# Shaping a minibinder against a Uma2 family endonuclease

The target is a bacterial endonuclease of the Uma2 family, possibly a single domain of it. Its site spans a helix, strands and loops, mixing hydrophobic and acidic side chains with exposed backbone.

Target sequence: MSVAPLPRFTPEEYLALERAADHRSELINGELYAMAGVSFEHTLIVTNLGAALHTGLRGRPCTTHLNDLRLSVPDTRLYTYPDALVICDEPIFVDDQFDTITNPIALFEVLSPSTEAYDRGAKFAHYRRLASLKYYVLISQAEPLVERYERQESNTWLLTELRGLETTLELPALHVSIPLSELYERIVFREPTD

Starting binder, 87 residues: MDRELVRAVVEEVARREGIDVDPEELEEILDNAEGDKFKVGNFDVEIYKLPPDEEEDEYRFIAVIWEKDEKTGRARAKLQLVIRRKR

In silico complex, binder last:
Amino acid sequence: MSVAPLPRFTPEEYLALERAADHRSELINGELYAMAGVSFEHTLIVTNLGAALHTGLRGRPCTTHLNDLRLSVPDTRLYTYPDALVICDEPIFVDDQFDTITNPIALFEVLSPSTEAYDRGAKFAHYRRLASLKYYVLISQAEPLVERYERQESNTWLLTELRGLETTLELPALHVSIPLSELYERIVFREPTD
Amino acid sequence: MDRELVRAVVEEVARREGIDVDPEELEEILDNAEGDKFKVGNFDVEIYKLPPDEEEDEYRFIAVIWEKDEKTGRARAKLQLVIRRKR
Repeated sequence: MSVAPLPRFTPEEYLALERAADHRSELINGELYAMAGVSFEHTLIVTNLGAALHTGLRGRPCTTHLNDLRLSVPDTRLYTYPDALVICDEPIFVDDQFDTITNPIALFEVLSPSTEAYDRGAKFAHYRRLASLKYYVLISQAEPLVERYERQESNTWLLTELRGLETTLELPALHVSIPLSELYERIVFREPTD
Repeated sequence: MDRELVRAVVEEVARREGIDVDPEELEEILDNAEGDKFKVGNFDVEIYKLPPDEEEDEYRFIAVIWEKDEKTGRARAKLQLVIRRKR
């Protein structure tokens, strides 16, 4: 007896199901995955990040969204919920429900052991297909460490490692600077538990 | 979620996954399946009612069967069933 292939969901099926569900899931290569739980530190880092982005973007045509705004990568049919994202200018939605965007300028992921390999690898490969994306930022929970990927004019990506509370995350295209001491305010560094 | 729909889903999941569900177990599932979530064997099952297709005079329901993905440790959909019922 051969193993049956996993079910594949179309984007239309996924969106209908996702809009009706009381929990969140992602669509990755046609396969449906439930969102994992997150740590206390994860939620606090996202809060600190959101406050810093909100304040830093005041007066600019940009908005910050945390946890709950769905992102679509149309070219690869990925549907996911980034920990934080920034949209500048007019948001572009997949349909007339105004709940799923395609054009972030920046995406932020707080790393956990269960998702780190995906966040660094295949997820970033999906995100690079978004022409709007200028920054992909990975934020460690285990130590004061932030990795910023910045899209260059040649469509290459520059990785900058920011290590230590005395360093600053610079996002020049957004005119935002976030000291790691603010990003990690009140964070206790321990092994994350998902 | 009506009892007949849940029964049809349980029977089909059991058939596809090779699970023996005797009549007493079936009635217990039906009695405890308040709404749209229940277990069949070790599987978590959720049933979703889809919006009507404007051109169709049928409701569509999707039953999703979840399992833990061994590679990622995340729950993933193992099976979906599309059930159509006349409106």

Initially, binder Tyr48 rests on target Leu17, Ala20 and Ala21, while binder Trp66 lies against target His23, Leu32, Tyr33 and Ala34. All structures and shifts in binding here are computed, with no experiment to confirm them. Each trial mutates the template, meaning the best design so far.

## 1. Position 77

What does p.Ala77Phe do in a binder loop? It scores far below the template. Alanine touches target Phe9 and Leu32 and forms a backbone hydrogen bond with the latter, whereas the variant cannot be placed reliably. The ring probably needs more room than this close approach allows.

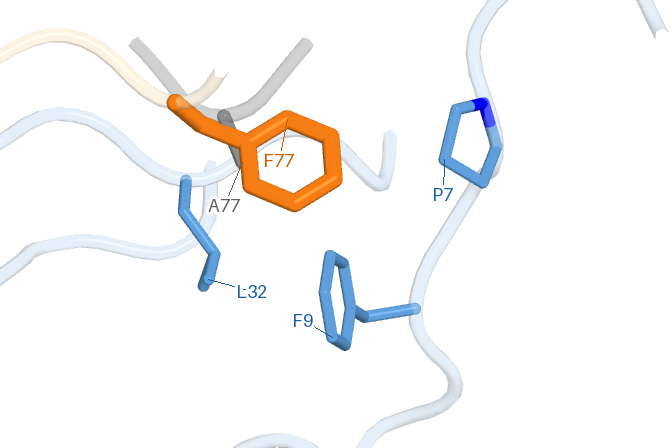
Binder p.Ala77Phe beside target Pro7, Phe9 and Leu32, with the old side chain gray, the new one orange and target residues blue. Each close-up shows one of several predicted models, with close polar atoms joined by dashes; only those that persist from model to model count as bonds in the text.

## 2. Position 75

How about p.Ala75Ser, in the same loop? Predicted affinity is essentially unchanged, and the template stays. Either residue bonds to target Ala34 through the backbone, which needs no particular side chain. Binder Ile62 also meets target Phe9, without evident benefit.

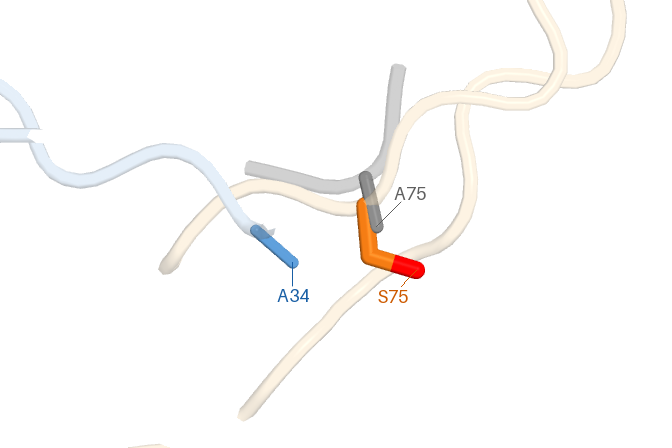
Binder p.Ala75Ser beside target Ala34.

## 3. Positions 52 and 75

What follows from pairing the loop mutations p.Pro52Val and p.Ala75Gln? They are predicted to improve binding, and both enter the template. Position 52 has no lasting target contact either way, and glutamine keeps the backbone bond to target Ala34.

Elsewhere, binder Glu4, Glu12 and Arg16 now meet target Met1, Val3 and Pro5, while some packing on target Leu6 and Phe9 disappears. Engaging the target's N-terminus may explain the gain, but neither mutation can be credited alone.

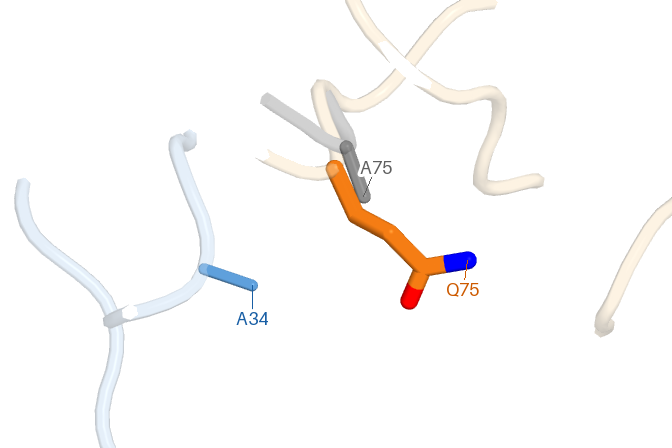
Binder p.Ala75Gln beside target Ala34.

## 4. Position 83

Does p.Ile83Val matter in the binder's fourth strand? It scores level with the template and is set aside. Valine covers target Met1 and Val3 as isoleucine does, so the extra carbon seems dispensable.

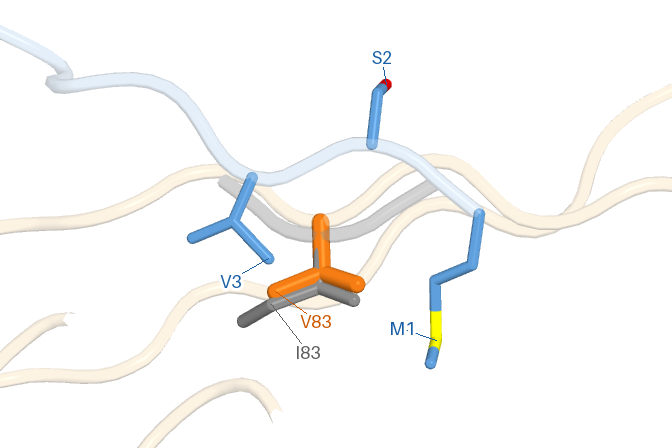
Binder p.Ile83Val beside target Met1, Ser2 and Val3.

## 5. Positions 37 and 84

What if the first and fourth strands take p.Lys37Asn and p.Arg84Asn? Predicted affinity is lower, so neither is kept. Binder position 37 loses its salt bridge to target Asp22, while position 84 retains its backbone bond to target Ser2. Packing also shifts around target Phe9, Ala16 and Leu32. Removing positive charges near an acidic target could hurt, but the two effects cannot be separated.

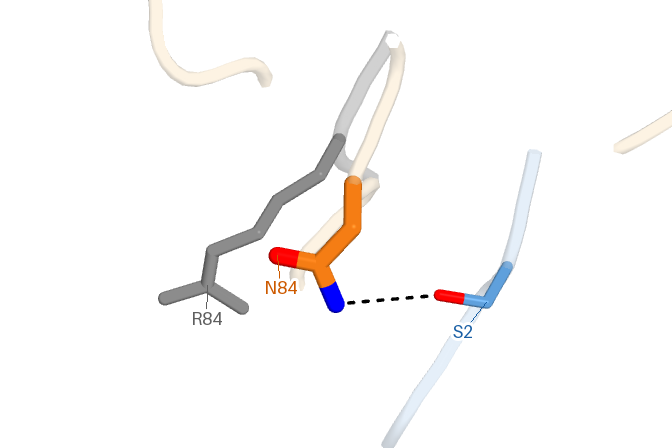
Binder p.Arg84Asn beside target Ser2.

## 6. Position 37

How does p.Lys37Gly fare alone? It scores above the template and is carried forward. The salt bridge to target Asp22 vanishes again, so its loss alone is unlikely to explain the previous result. Binder Leu50 reaches target Glu13 as binder Pro51 leaves target Ala16. These contacts do not clearly account for the improvement.

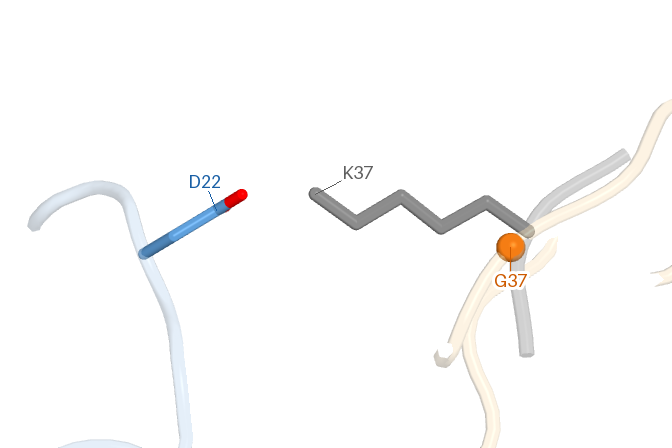
Binder p.Lys37Gly beside target Asp22.

## 7. Position 62

What comes of p.Ile62Ala in the third strand? Predicted affinity is higher, and alanine joins the template. Isoleucine touches target Leu6, Phe9 and Glu13, of which alanine keeps only Phe9. However, binder Pro51 now rests on target Glu12 and Ala16, suggesting that less bulk lets the binder settle against the target helix. Binder Asp36 also comes near target Asp22, a like charge.

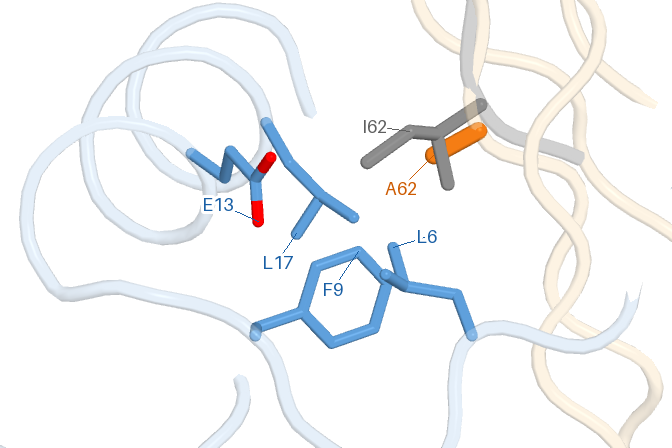
Binder p.Ile62Ala beside target Leu6, Phe9, Glu13 and Leu17.

## 8. Positions 36 and 83

Where does the loop mutation p.Asp36Asn lead when combined with p.Ile83Val? The pair scores about the same as the template and is not adopted. Asparagine removes the like-charge encounter with target Asp22, valine still covers target Met1 and Val3, and binder Ala8 picks up target Met1. Either these changes matter little or they cancel.

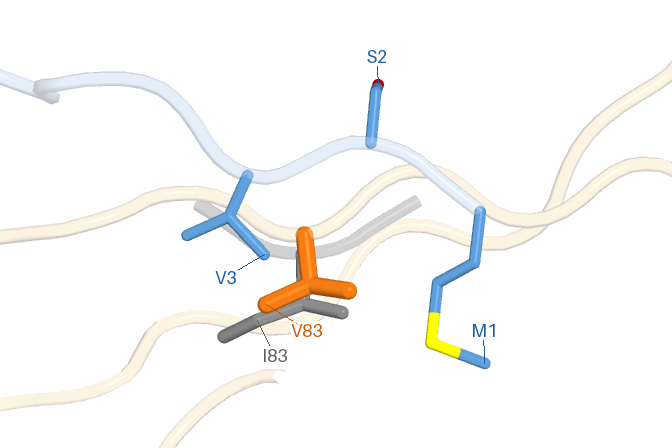
Binder p.Ile83Val beside target Met1, Ser2 and Val3.

## 9. Position 36

And p.Asp36Asn by itself? Predicted binding holds steady, leaving the template as it is. The negative charge near target Asp22 goes, and no stable contact replaces it. Any repulsion there is presumably weak, perhaps screened by water.

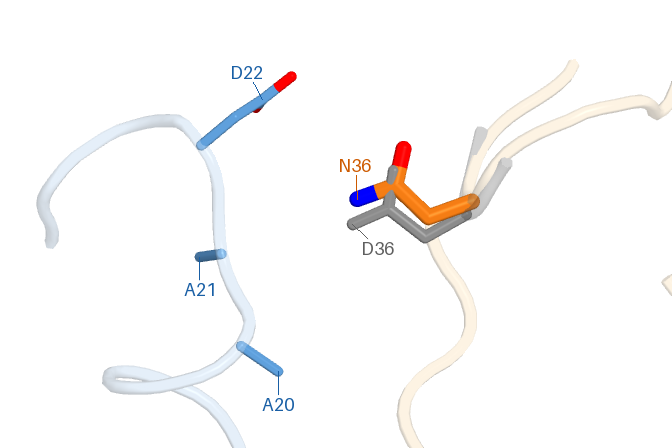
Binder p.Asp36Asn beside target Ala20, Ala21 and Asp22.

## 10. Positions 8 and 74

What happens with p.Ala8Leu in the first helix and p.Arg74Phe in a loop? They are predicted to impair binding severely and are dropped. Leucine packs against target Met1 and Val3, which alanine only grazes. Phenylalanine reaches target Ala36, Ser114 and Thr115, but forfeits arginine's salt bridge to target Glu26 and hydrogen bond to the target Ala34 backbone.

Among other losses, binder Gln80 releases target Gly30. Added hydrophobic contact apparently fails to repay the polar bonds, though either mutation could contribute.

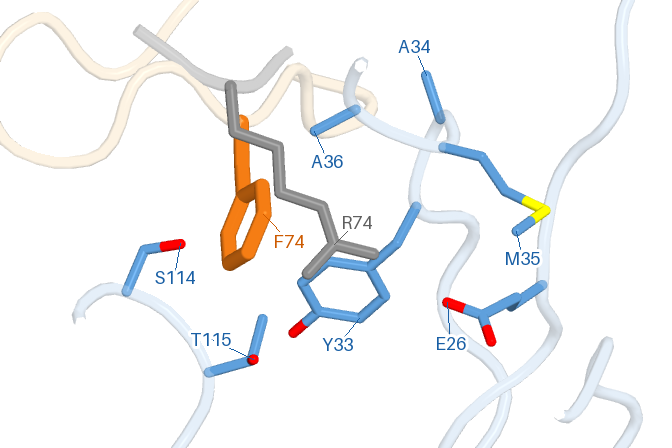
Binder p.Arg74Phe beside target Glu26, Ala34, Ala36, Ser114 and Thr115.

## 11. Positions 16 and 81

How do p.Arg16Phe in the first helix and p.Leu81Ile in the fourth strand combine? The variant scores far below the template. Binder position 16 loses target Pro5, while position 81 stays on target Val3. Binder Gln80 loses its hydrogen bonds to target Gly30 and Leu32, and binder Val64 leaves target Phe9. Isoleucine branches near the backbone and might disturb its neighbor, but the helix mutation could equally be responsible.

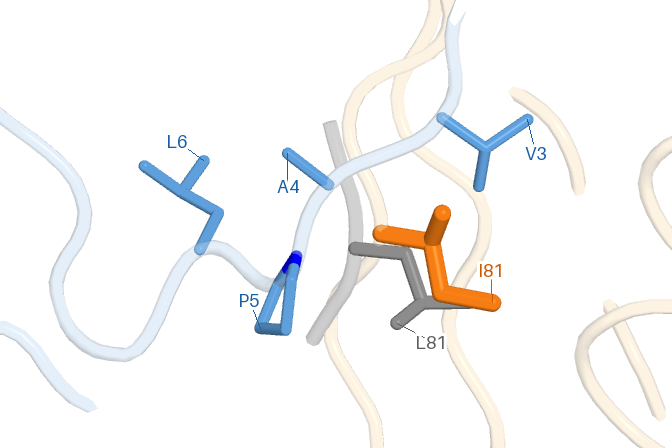
Binder p.Leu81Ile beside target Val3, Ala4, Pro5 and Leu6.

## 12. Positions 16 and 80

What about introducing acids, with p.Arg16Asp and the fourth-strand mutation p.Gln80Glu? Predicted affinity is much lower, and the template stands. Contact with target Pro5 is again lost. Binder Glu80 keeps its main-chain bond to target Leu6, but lacks glutamine's side-chain bonds to the backbone of target Leu6, Gly30 and Leu32. An amide can donate hydrogen bonds to carbonyls and a carboxylate cannot, a plausible cause that this pair does not isolate.

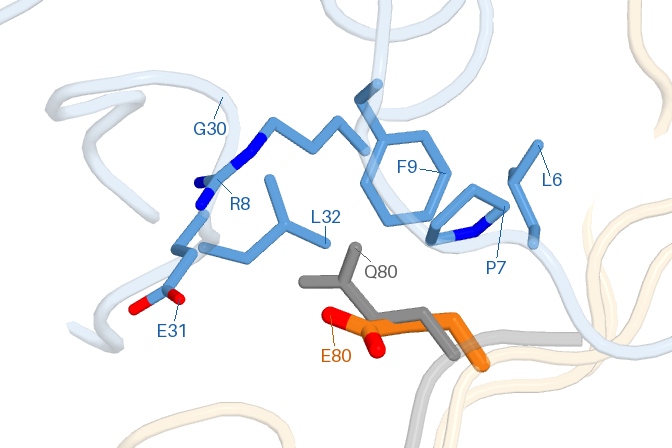
Binder p.Gln80Glu beside target Leu6, Phe9, Gly30 and Leu32.

## 13. Positions 50 and 85

What results from p.Leu50Lys in a loop and p.Arg85Leu in the fourth strand? The pair scores far below the template and is discarded. Beforehand, binder Leu50 lies against target Glu13 and binder Arg85 against target Met1. Afterward, no dependable arrangement emerges, so contacts cannot assign the cause. Nearby acids evidently do not guarantee that a design gains from lysine.

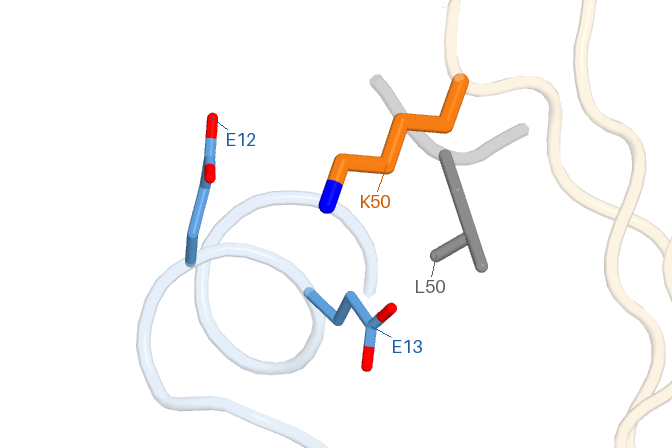
Binder p.Leu50Lys, laid onto the earlier design's pose, beside target Glu12 and Glu13.

## 14. Positions 66 and 84

How do the third and fourth strands respond to p.Trp66Gln and p.Arg84Gln? Together they are predicted to impair binding greatly, and neither is retained. Binder Trp66 spans target His23, Leu32, Tyr33 and Ala34, whereas binder Arg84 holds target Ser2 through its backbone. The variant's placement is uncertain. Losing the broad aromatic ring is the likelier cause, although it is not tested alone.

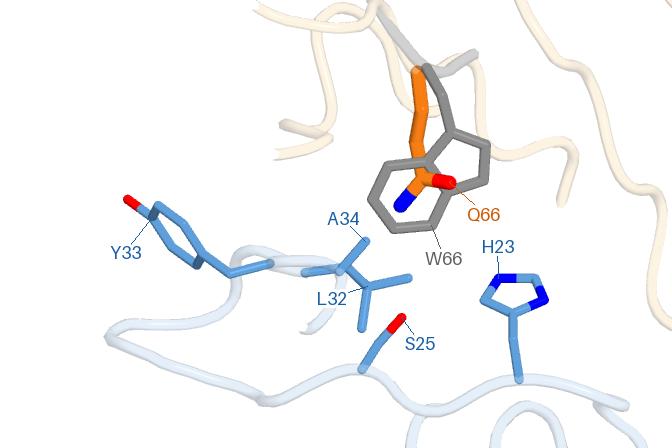
Binder p.Trp66Gln beside target His23, Leu32, Tyr33 and Ala34.

## 15. Position 74

What does the charge-preserving p.Arg74Lys do? It scores below the template, so arginine stays. Lysine still touches target Ala36, but makes neither the salt bridge to target Glu26 nor the bond to target Ala34. The reach and branched shape of arginine's guanidinium group seem to matter beyond charge.

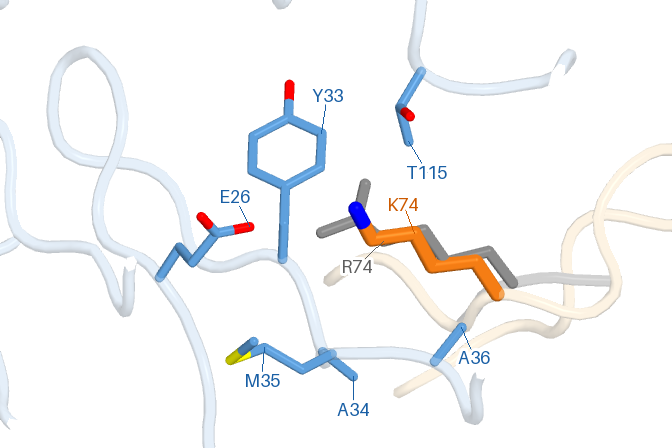
Binder p.Arg74Lys beside target Glu26, Ala34 and Ala36.

## 16. Positions 37 and 83

What if the reversal p.Gly37Lys accompanies p.Ile83Ala? Predicted affinity is higher, and both pass into the template. Lysine restores the salt bridge to target Asp22. Alanine merely brushes target Met1, Ser2 and Val3, while binder Leu5 now reaches target Met1. Binder Asp36 no longer sits close to target Asp22, and some packing on target Ala4 and Leu32 is lost.

Since glycine outscores lysine earlier, the gain may come from the smaller residue 83 or from lysine's altered surroundings.

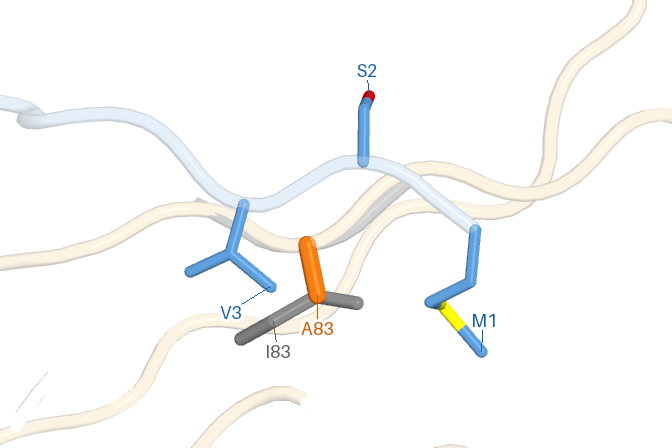
Binder p.Ile83Ala beside target Met1, Ser2 and Val3.

## 17. Positions 82 and 83

What does enlarging fourth-strand neighbors with p.Val82Leu and p.Ala83Val bring? The variant scores far below the template and is rejected. Binder Leu82 keeps the backbone bond to target Ala4 but loses packing on target Leu6, which binder Gln80 now leans against. Binder Val83 packs against target Met1 and Val3. Extra bulk may spoil the fit between strands, though valine and isoleucine score alike at 83, so size is not a complete explanation.

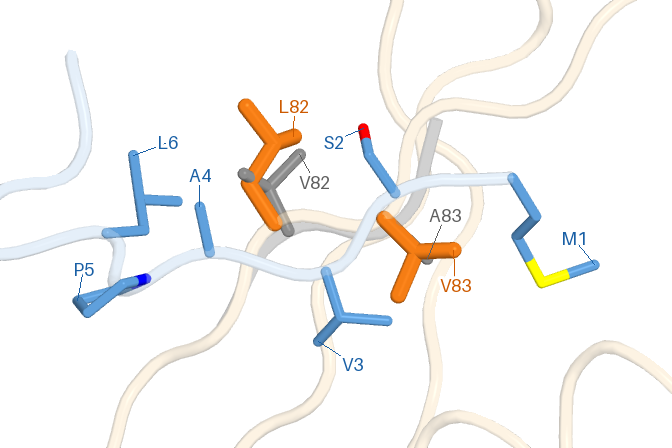
Binder p.Val82Leu and p.Ala83Val beside target Met1 through Leu6.

## What the target wants

The best design comes from trial 16 and scores far above the start, carrying p.Pro52Val, p.Ile62Ala, p.Ala75Gln and p.Ile83Ala.

Final sequence: MDRELVRAVVEEVARREGIDVDPEELEEILDNAEGDKFKVGNFDVEIYKLPVDEEEDEYRFAAVIWEKDEKTGRQRAKLQLVARRKR

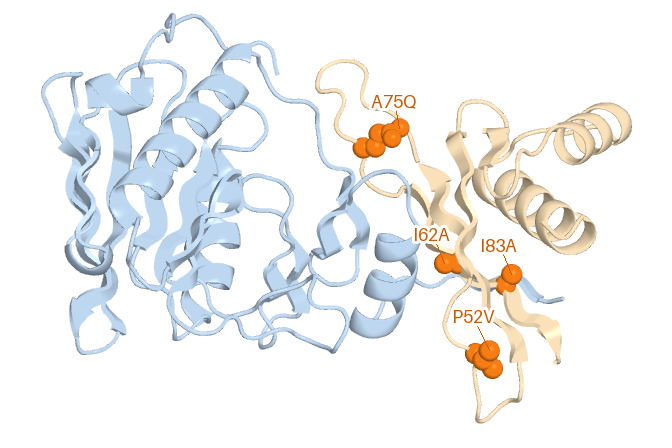
The final complex, with the target pale blue, the binder pale orange and side chains that differ from the start as orange spheres.

The predictions favor backbone pairing along two target segments. Binder Gln80, Val82 and Arg84 pair with target Leu6, Ala4 and Ser2, while binder Gln75 and Ala77 pair with target Ala34 and Leu32. Around these, they favor a broad aromatic at binder position 66, arginine at 74 and a hydrogen-donating amide at 80, with only the arginine tested alone. Binder Glu46, Tyr48, Arg60 and Val64 also line the modelled interface but are never varied.

Alanine is favored at binder positions 62 and 77, and possibly 83, whereas the charge at 36 matters little and the value of lysine at 37 is unsettled. The predictions argue against a bulky ring at 77, enlarging 82 and 83 together, and trading well-placed hydrogen bonds for hydrophobic contact.